The target is gamma-glutamylcyclotransferase from Clostridium.

Target sequence: MIHPTEEKKVFVYGSLREGFFNYDKYLKNKVSPASLGEVNGKLFHLSHKGYPALLDGEDTVIGEIMTLKDFYEDIVSLDQMEGFRSFEDISINEYIRTTINVKNLETKAIENCYVYKYVDDNDKNFNSHAIYIHHGDWKKYMNSL

Starting binder: QPTVEEAIAEGRRILRAYIREAAIAAANAGKISPGERAIQRDDDAREIRRMKDYIEWLERALRRQQQ

Predicted complex (target, then binder):
């Protein structure tokens, strides 16, 4: 069942962003042109995994808003890629799919989008390998290597 | 913060460990339920695939820096 959010919209902040390794596999030709957006949160790079974690927080986190052309089909593929399995048993999720209010930086509108938040309690190596991204932009972090 | 070369080297070490751990888990599959084994297998495969993708991206980035 689709929640009564802005249907078909996802906010991506990591490897699903344009130019990175999951955009071509999962989103290319399946989404509207991306708009830049920002959310409240706290962003880390997982040096032991090679992709980011979004946690709750008060920082500004930068990402991209995309509309899925075929939400029902494509959301299943994204869930599998992100390791989201259950709303009820959080212990078997790598990420959990939820919603978040996103400020669209082009239109200034607030849009409610689906987002994958990291379940850091399930990652024994989080505290030793997560690198805090204080400026909130994983694409900028990766391009600065 | 690591250089791209250091990140590649670390990623390769981690990938070898993930592959070894997946092989050990497969050898011990009879010690857990079929449902637990299916999740474990899927997690192992996802970790290996995503680390390979990350290393490949880093290798392309390194080539750009050297060219």
């Amino acid at each position: 069942m689709i929640h009564p959010t802005e249907e078909k919209k996802v906010f991506v902040y990591g490897s699903l962003r344009e130019g990175f390794f999951n955009y071509d596999k999962y989103l290319k030709n399946k989404v509207s042109p991306a708009s830049l957006g920002e959310v409240n949160g706290k962003l880390f790079h997982l040096s032991h995994k090679g992709y980011p974690a979004l946690l709750d927080g008060e920082d500004t986190v930068i990402g991209e808003i995309m509309t899925l052309k075929d939400f029902y089909e494509d959301i299943v593929s994204l869930d599998q890629m992100e390791g989201f399995r259950s709303f009820e048993d959080i212990s078997i999720n790598e990420y959990i799919r939820t919603t978040i209010n996103v400020k669209n930086l082009e239109t200034k509108a607030i849009e409610n989008c689906y987002v994958y938040k990291y379940v850091d309690d399930n990652d024994k190596n989080f505290n030793s390998h997560a690198i805090y991204i204080h400026h909130g932009d994983w694409k900028k972090y990766m391009n600065s290597l | 913060q690591p250089t791209v070369e250091e990140a590649i080297a670390e990623g390769r070490r981690i990938l070898r460990a993930y592959i070894r751990e997946a092989a050990i888990a497969a050898a011990n599959a009879g010690k857990i339920s079929p449902g637990e084994r299916a999740i474990q297998r899927d997690d192992d495969a996802r970790e290996i695939r995503r680390m390979k993708d990350y290393i490949e991206w880093l290798e392309r980035a390194l080539r750009r820096q050297q060219q």

All structures and binding outcomes described here were predicted by a model, and none was measured experimentally.

## Variant 1: position 43

Changing the binder's Asp43 to Glu ranked worse than the starting design, which remained the current lead. Either acid formed a salt bridge with target Arg85. With Glu, however, binder Asp42 lost its own bridge to that arginine, and binder Ile39 came away from target Arg85 and Ile92. The extra methylene probably disturbed this cluster, at a cost that a new hydrogen bond from binder Arg50 to target Tyr51 did not repay.

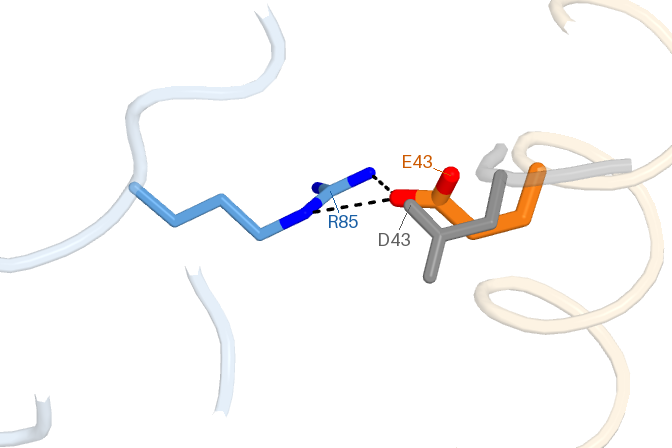
Asp43 to Glu beside target Arg85, with the old side chain in gray, the new one in orange and the target in blue. These views use one predicted model apiece and draw its polar contacts as dashes; a bond that most other predictions lack is treated as absent in the text.

## Variant 2: position 51

The substitution Met51 to Leu, in the binder's second helix, was expected to hurt. Leu still rested against target Lys49, but binder Tyr18 lost its hydrogen bond to the backbone of target His48, and binder Arg50 its salt bridge to target Glu82. Binder Glu47 also drew near the like-charged target Glu94. A branched side chain may fit here less easily than flexible Met.

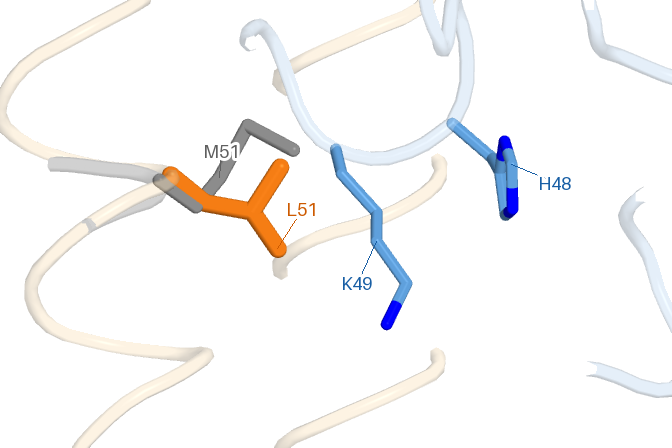
Met51 to Leu, with target His48 and Lys49.

## Variant 3: positions 46 and 57

Together, Arg46 to Gln and Trp57 to Tyr made a far poorer predicted binder. Arg46 had lain against target Met81 and Gly83 and paired with target Glu94, whereas Gln hydrogen-bonded to the target backbone at Gln80 and Met81. Binder Ile39 and Asp42 also let go of target Arg85. Tyr57 kept the tryptophan's target partners, Phe20, Phe21 and Met142, though with a smaller ring. Either substitution could have been responsible.

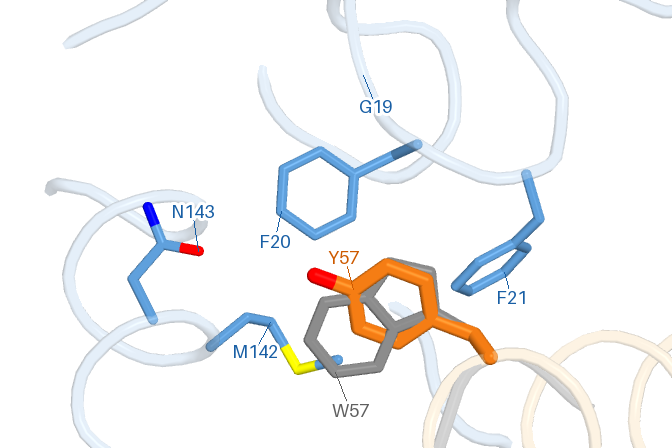
Trp57 to Tyr, with target Phe20, Phe21 and Met142.

## Variant 4: positions 50 and 58

Arg50 to Leu, combined with Leu58 to Ile, ranked about level with the current lead. Leu50 stayed against target Tyr51 but gave up the arginine's salt bridge to target Glu82 and its hydrogen bond to the backbone of target Met81. Position 58 lost a faint contact with target Leu145, and binder Tyr54 parted from target His45. These losses apparently cost little, a reminder that a salt bridge visible in a structure need not contribute much.

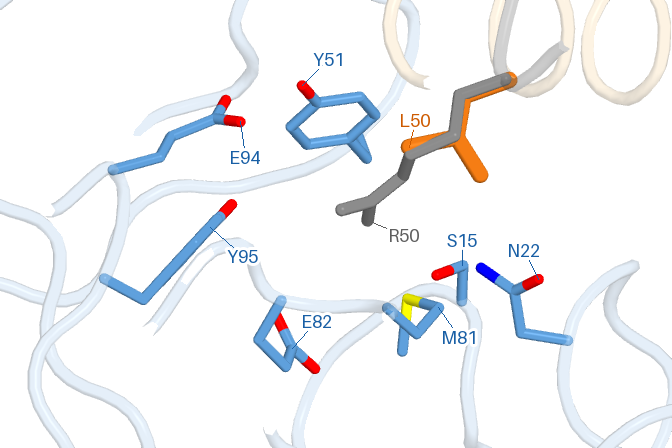
Arg50 to Leu, with target Asn22, Tyr51, Met81 and Glu82.

## Variant 5: position 54

With Tyr54 changed to Glu, the design was far less likely to bind, by the model. The tyrosine had nestled among target Phe21, His45, Gly50 and Met142, hydrogen-bonding to the histidine. The variant could not be placed reliably on the target, so its contacts are unknown. Plausibly, a small charged group could neither cover this largely nonpolar patch nor afford to shed its water there.

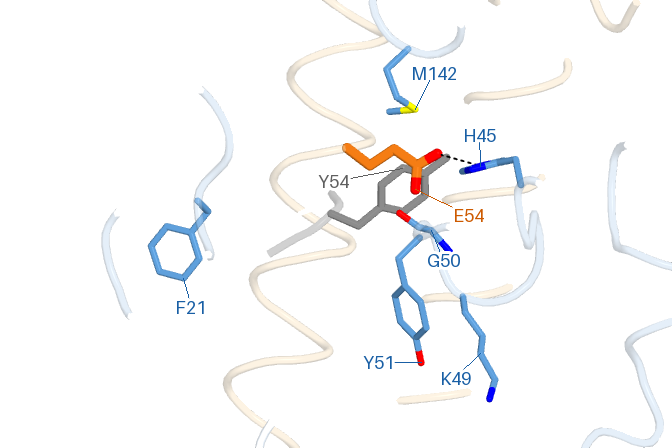
Tyr54 to Glu, with target Phe21, His45, Gly50 and Met142.

## Variant 6: positions 43 and 58

Pairing Asp43 to Gln with Leu58 to Trp ranked far worse. The model found no dependable arrangement for the complex. Gln removed a charge that had paired with target Arg85, while Trp put a bulky ring where Leu had only grazed target Leu145. Lost attraction and crowding are both possible causes, and this variant could not separate them.

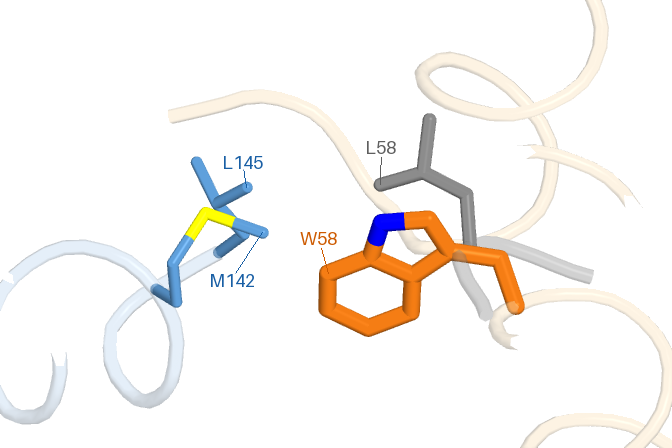
Leu58 to Trp, with target Met142 and Leu145.

## Variant 7: position 57

Trp57 to Val was expected to hurt greatly. The broad indole ring had spanned target Phe20, Phe21 and Met142, of which Val reached only Phe20. Binder Tyr54, a helical turn away, also lost contact with target Phe21, although binder Arg50 gained contacts with target Tyr51 and Met81. Being hydrophobic was evidently not enough: this patch seems to need a large, flat side chain.

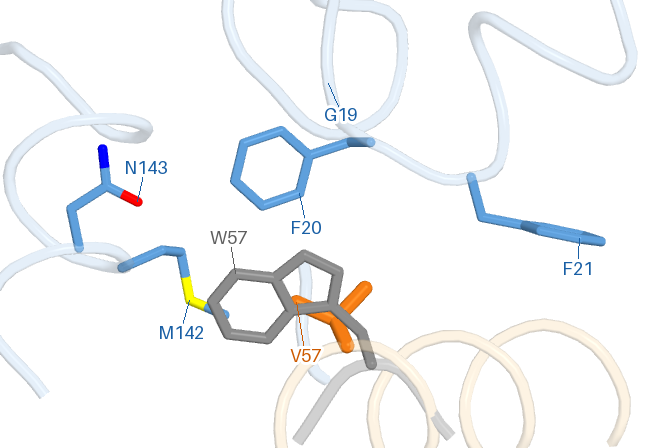
Trp57 to Val, with target Phe20, Phe21 and Met142.

## Variant 8: positions 49 and 54

The variant carrying Arg49 to Tyr and Tyr54 to Gln was a much poorer predicted binder. Its position on the target was uncertain. Arg49 had only brushed target Lys25, so suspicion falls on the loss of the well-surrounded Tyr54 ring. That would agree with the result for Glu at position 54, though Gln was not tested alone.

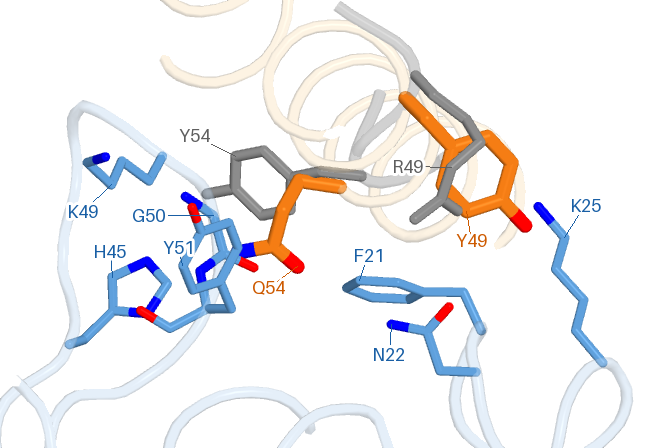
Tyr54 to Gln and Arg49 to Tyr, overlaid on the earlier design's pose, with target Phe21, Lys25, His45 and Gly50.

## Variant 9: position 65

Near the binder's C-terminus, Gln65 to Phe ranked worse. Gln had hydrogen-bonded to the backbone of target Leu145. The Phe side chain cannot form such a bond, and it found no lasting nonpolar contact in exchange, which probably explains the decline.

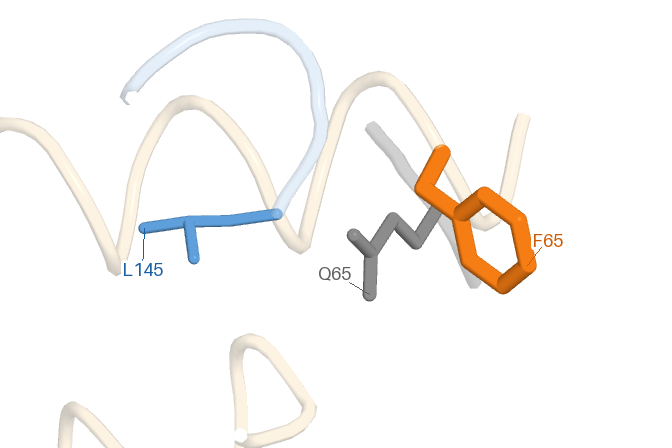
Gln65 to Phe, with target Leu145.

## Variant 10: position 51

Met51 to Ala left the design less likely to bind, by the model. Ala was too short to keep the methionine's contact with target Lys49, and the other contacts were unchanged. Although lysine ends in a charge, its stem is hydrocarbon, and covering that stem may be part of what Met contributed.

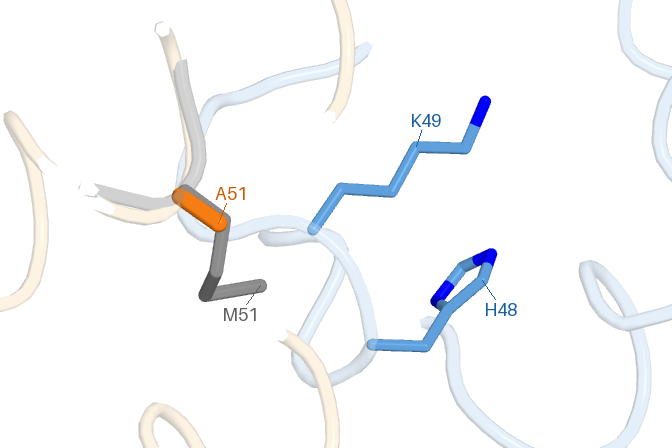
Met51 to Ala, with target His48 and Lys49.

## Variant 11: positions 2 and 57

Combining Pro2 to Leu with Trp57 to Val ranked far worse. Position 2, in the binder's N-terminal loop, lost only a marginal contact with target Leu145. Val57 merely skimmed target Met142, binder Tyr54 again separated from target Phe21, and binder Arg46 left target Met81. Since Val57 alone had caused a large decline, there is no need to invoke Leu2 to explain this one.

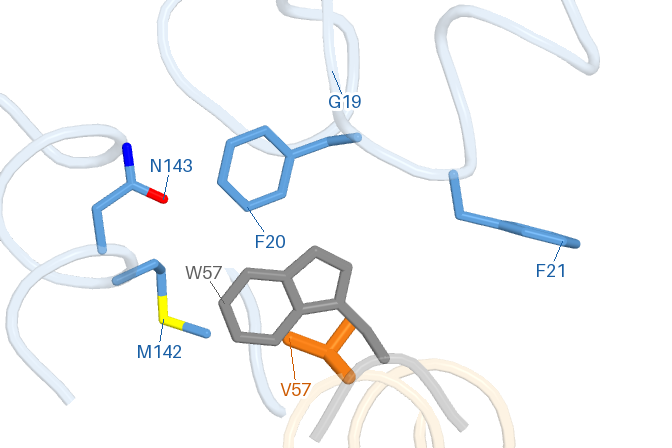
Trp57 to Val, shown beside target Phe20, Phe21 and Met142.

## Variant 12: positions 46 and 57

Arg46 to Pro and Trp57 to Gln were jointly expected to hurt severely. No trustworthy placement emerged, so the explanation rests on chemistry. Proline lacks the backbone NH that a helix needs, and it could not replace the salt bridge to target Glu94. Gln offered a polar amide to the nonpolar target surface that Trp had covered. Either might have been enough.

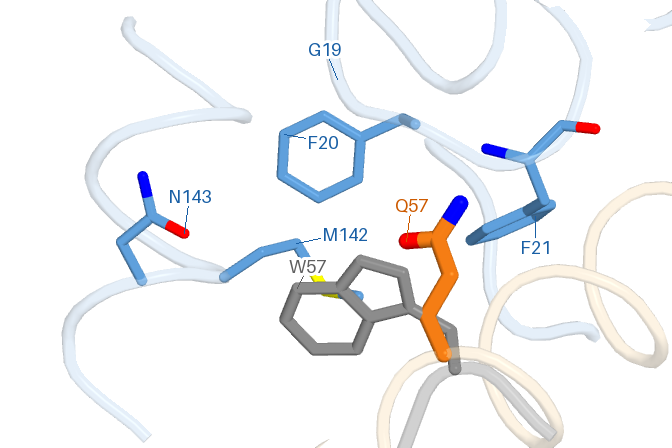
Trp57 to Gln, overlaid on the earlier design's pose, with target Phe20, Phe21 and Met142.

## Variant 13: positions 4 and 65

Val4 to Ile, together with Gln65 to Arg, gave a better predicted binder. This became the current lead, and both substitutions were carried forward. In the first helix, Val4 had made no consistent contact, whereas Ile, one carbon larger, reached target Leu145. Arg65 preserved the glutamine's hydrogen bond to the backbone of that same leucine. The added nonpolar contact is an attractive explanation, but neither substitution was tested separately.

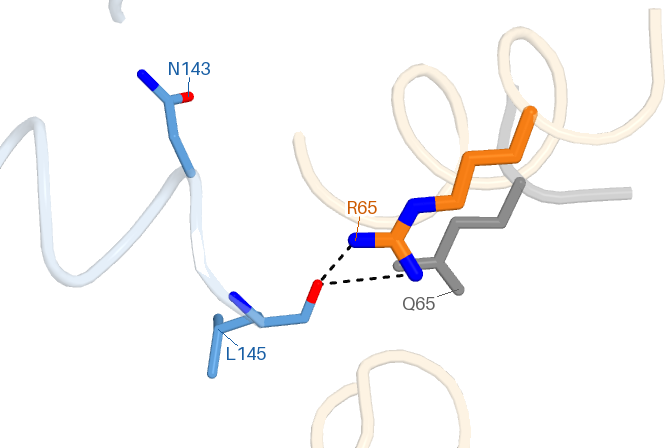
Gln65 to Arg, with target Asn143 and Leu145.

## Variant 14: positions 42 and 51

Asp42 to Asn with Met51 to Ile ranked worse than the new current lead. Neutral Asn lost the salt bridge to target Arg85, binder Ile39 withdrew from target Arg85 and Ile92, and binder Arg46 from target Gly83. Ile51 still met target Lys49, and binder Arg50 gained polar contacts with target Tyr51 and Glu94. The loosening around target Arg85 resembled that in variant 1, but both earlier replacements of Met51 had also ranked worse, so the blame may be shared.

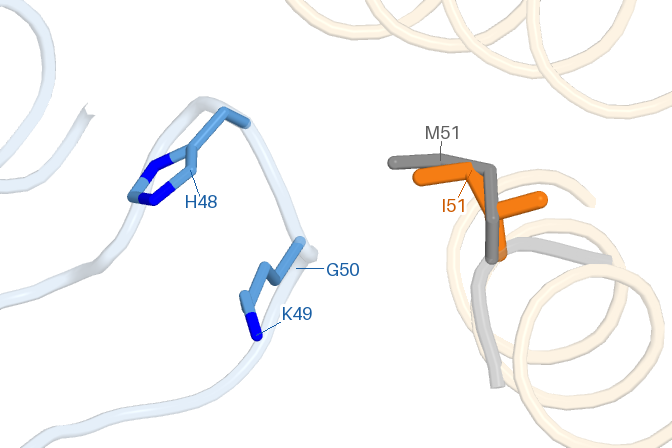
Met51 to Ile, with target His48, Lys49 and Gly50.

## Variant 15: positions 2 and 53

The pair Pro2 to Gln and Asp53 to Gln was expected to make little difference and was not kept. Gln53 stayed against target Phe21 and traded a salt bridge with target Lys25 for a hydrogen bond to target Asn22. Position 2 remained peripheral. Binder Gln1 lost contacts with target Ser144 and Leu145, while binder Arg50 gained a hydrogen bond to target Ser15 and binder Arg49 moved away from the like-charged target Lys25. Gains and losses may have cancelled.

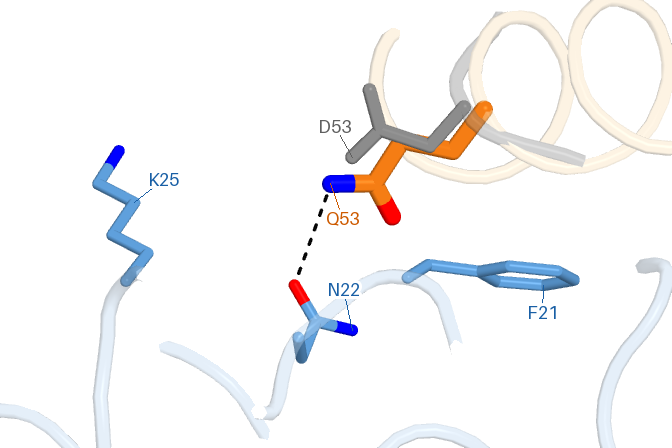
Asp53 to Gln, with target Phe21, Asn22 and Lys25.

## Variant 16: position 50

Arg50 to Gln made the design more likely to bind, by the model, and was carried into the current lead. Gln kept the contact with target Tyr51 and hydrogen-bonded to target Asn22, giving up the arginine's links to target Met81 and Glu82. Leu had shed those same links in variant 4 without an overall penalty. A reasonable inference is that the charge was dispensable, and that Gln supplied a well-placed hydrogen bond that Leu could not.

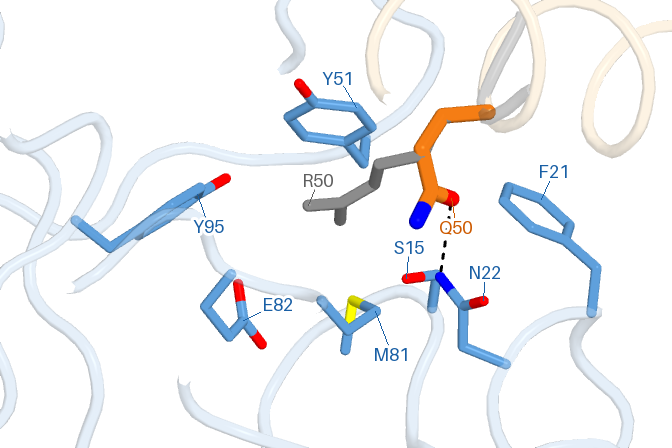
Arg50 to Gln, with target Asn22, Tyr51, Met81 and Glu82.

## Variant 17: positions 53 and 62

With Asp53 to Gly and Leu62 to Lys, the design ranked about the same, and the current lead stood. Gly lost the salt bridge to target Lys25 and kept only slight contact with target Phe21. Neither Leu nor Lys at position 62 engaged the target consistently. As in variant 15, the bridge to target Lys25 seemed to matter little, perhaps because water competes well for both charges.

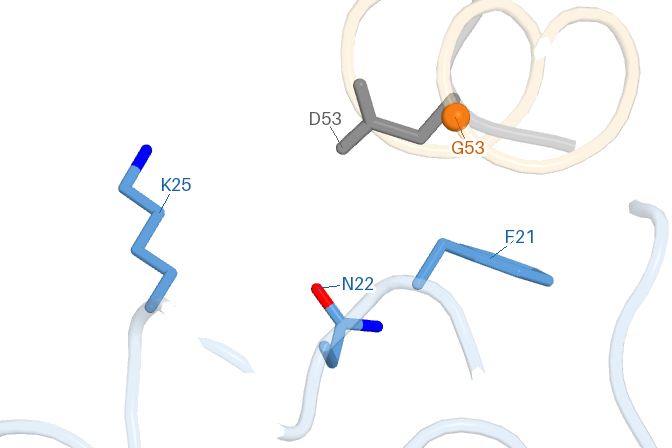
Asp53 to Gly, with target Phe21, Asn22 and Lys25.

## Variant 18: positions 14 and 65

Ile14 to Thr, with Arg65 returned to Gln, gave a comparable predicted binder and was not adopted. The smaller Thr scarcely reached target His48, against which Ile had rested, and binder Gln1 lost a hydrogen bond to the backbone of target Ser144. Gln65 bonded to the backbone of target Leu145 just as Arg had. This hints that Ile4 mattered more than Arg65 in variant 13, although the accompanying Thr14 prevents a clean comparison.

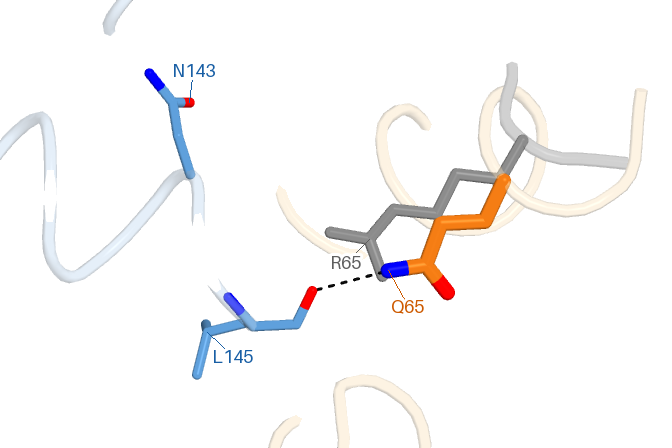
Arg65 to Gln, with target Asn143 and Leu145.

## The final design and what the predictions favor

The best design was variant 16, which carried Val4 to Ile, Arg50 to Gln and Gln65 to Arg. It ranked far better than the starting binder, and its interface was predicted with confidence.

Final binder: QPTIEEAIAEGRRILRAYIREAAIAAANAGKISPGERAIQRDDDAREIRQMKDYIEWLERALRRRQQ

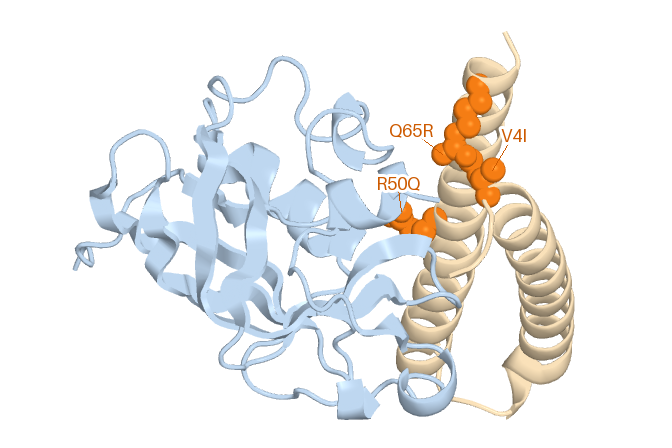
The whole final complex, with the target in pale blue, the binder in pale orange and the side chains that differ from the start as orange spheres.

Above all, the predictions favor two large aromatics on the binder's second helix: Tyr54 against target Phe21, His45, Gly50 and Met142, and Trp57 across target Phe20, Phe21 and Met142. Every variant that replaced either ranked far worse. Earlier in that helix, they favor short acids at 42 and 43 for target Arg85, with binder Ile39 alongside, and flexible Met at 51 against target Lys49. Binder Arg46, paired with target Glu94, also appears worth keeping, although it was only ever changed together with Trp57.

At binder position 50, the model prefers a neutral amide that can reach target Asn22 while lying against target Tyr51. Around target Leu145, it favors a hydrophobic side chain with the reach of Ile at binder position 4 and a hydrogen-bond donor, Arg or Gln, at 65. Binder positions 2, 14, 53 and 62 appeared tolerant, on the evidence of paired substitutions.

The predictions argue against small or nonaromatic residues at 54 and 57, shortening or branching at 51, Phe at 65, and changes that loosen the cluster around target Arg85, even when they preserve charge. Proline within the contact helix is also best avoided on general chemical grounds.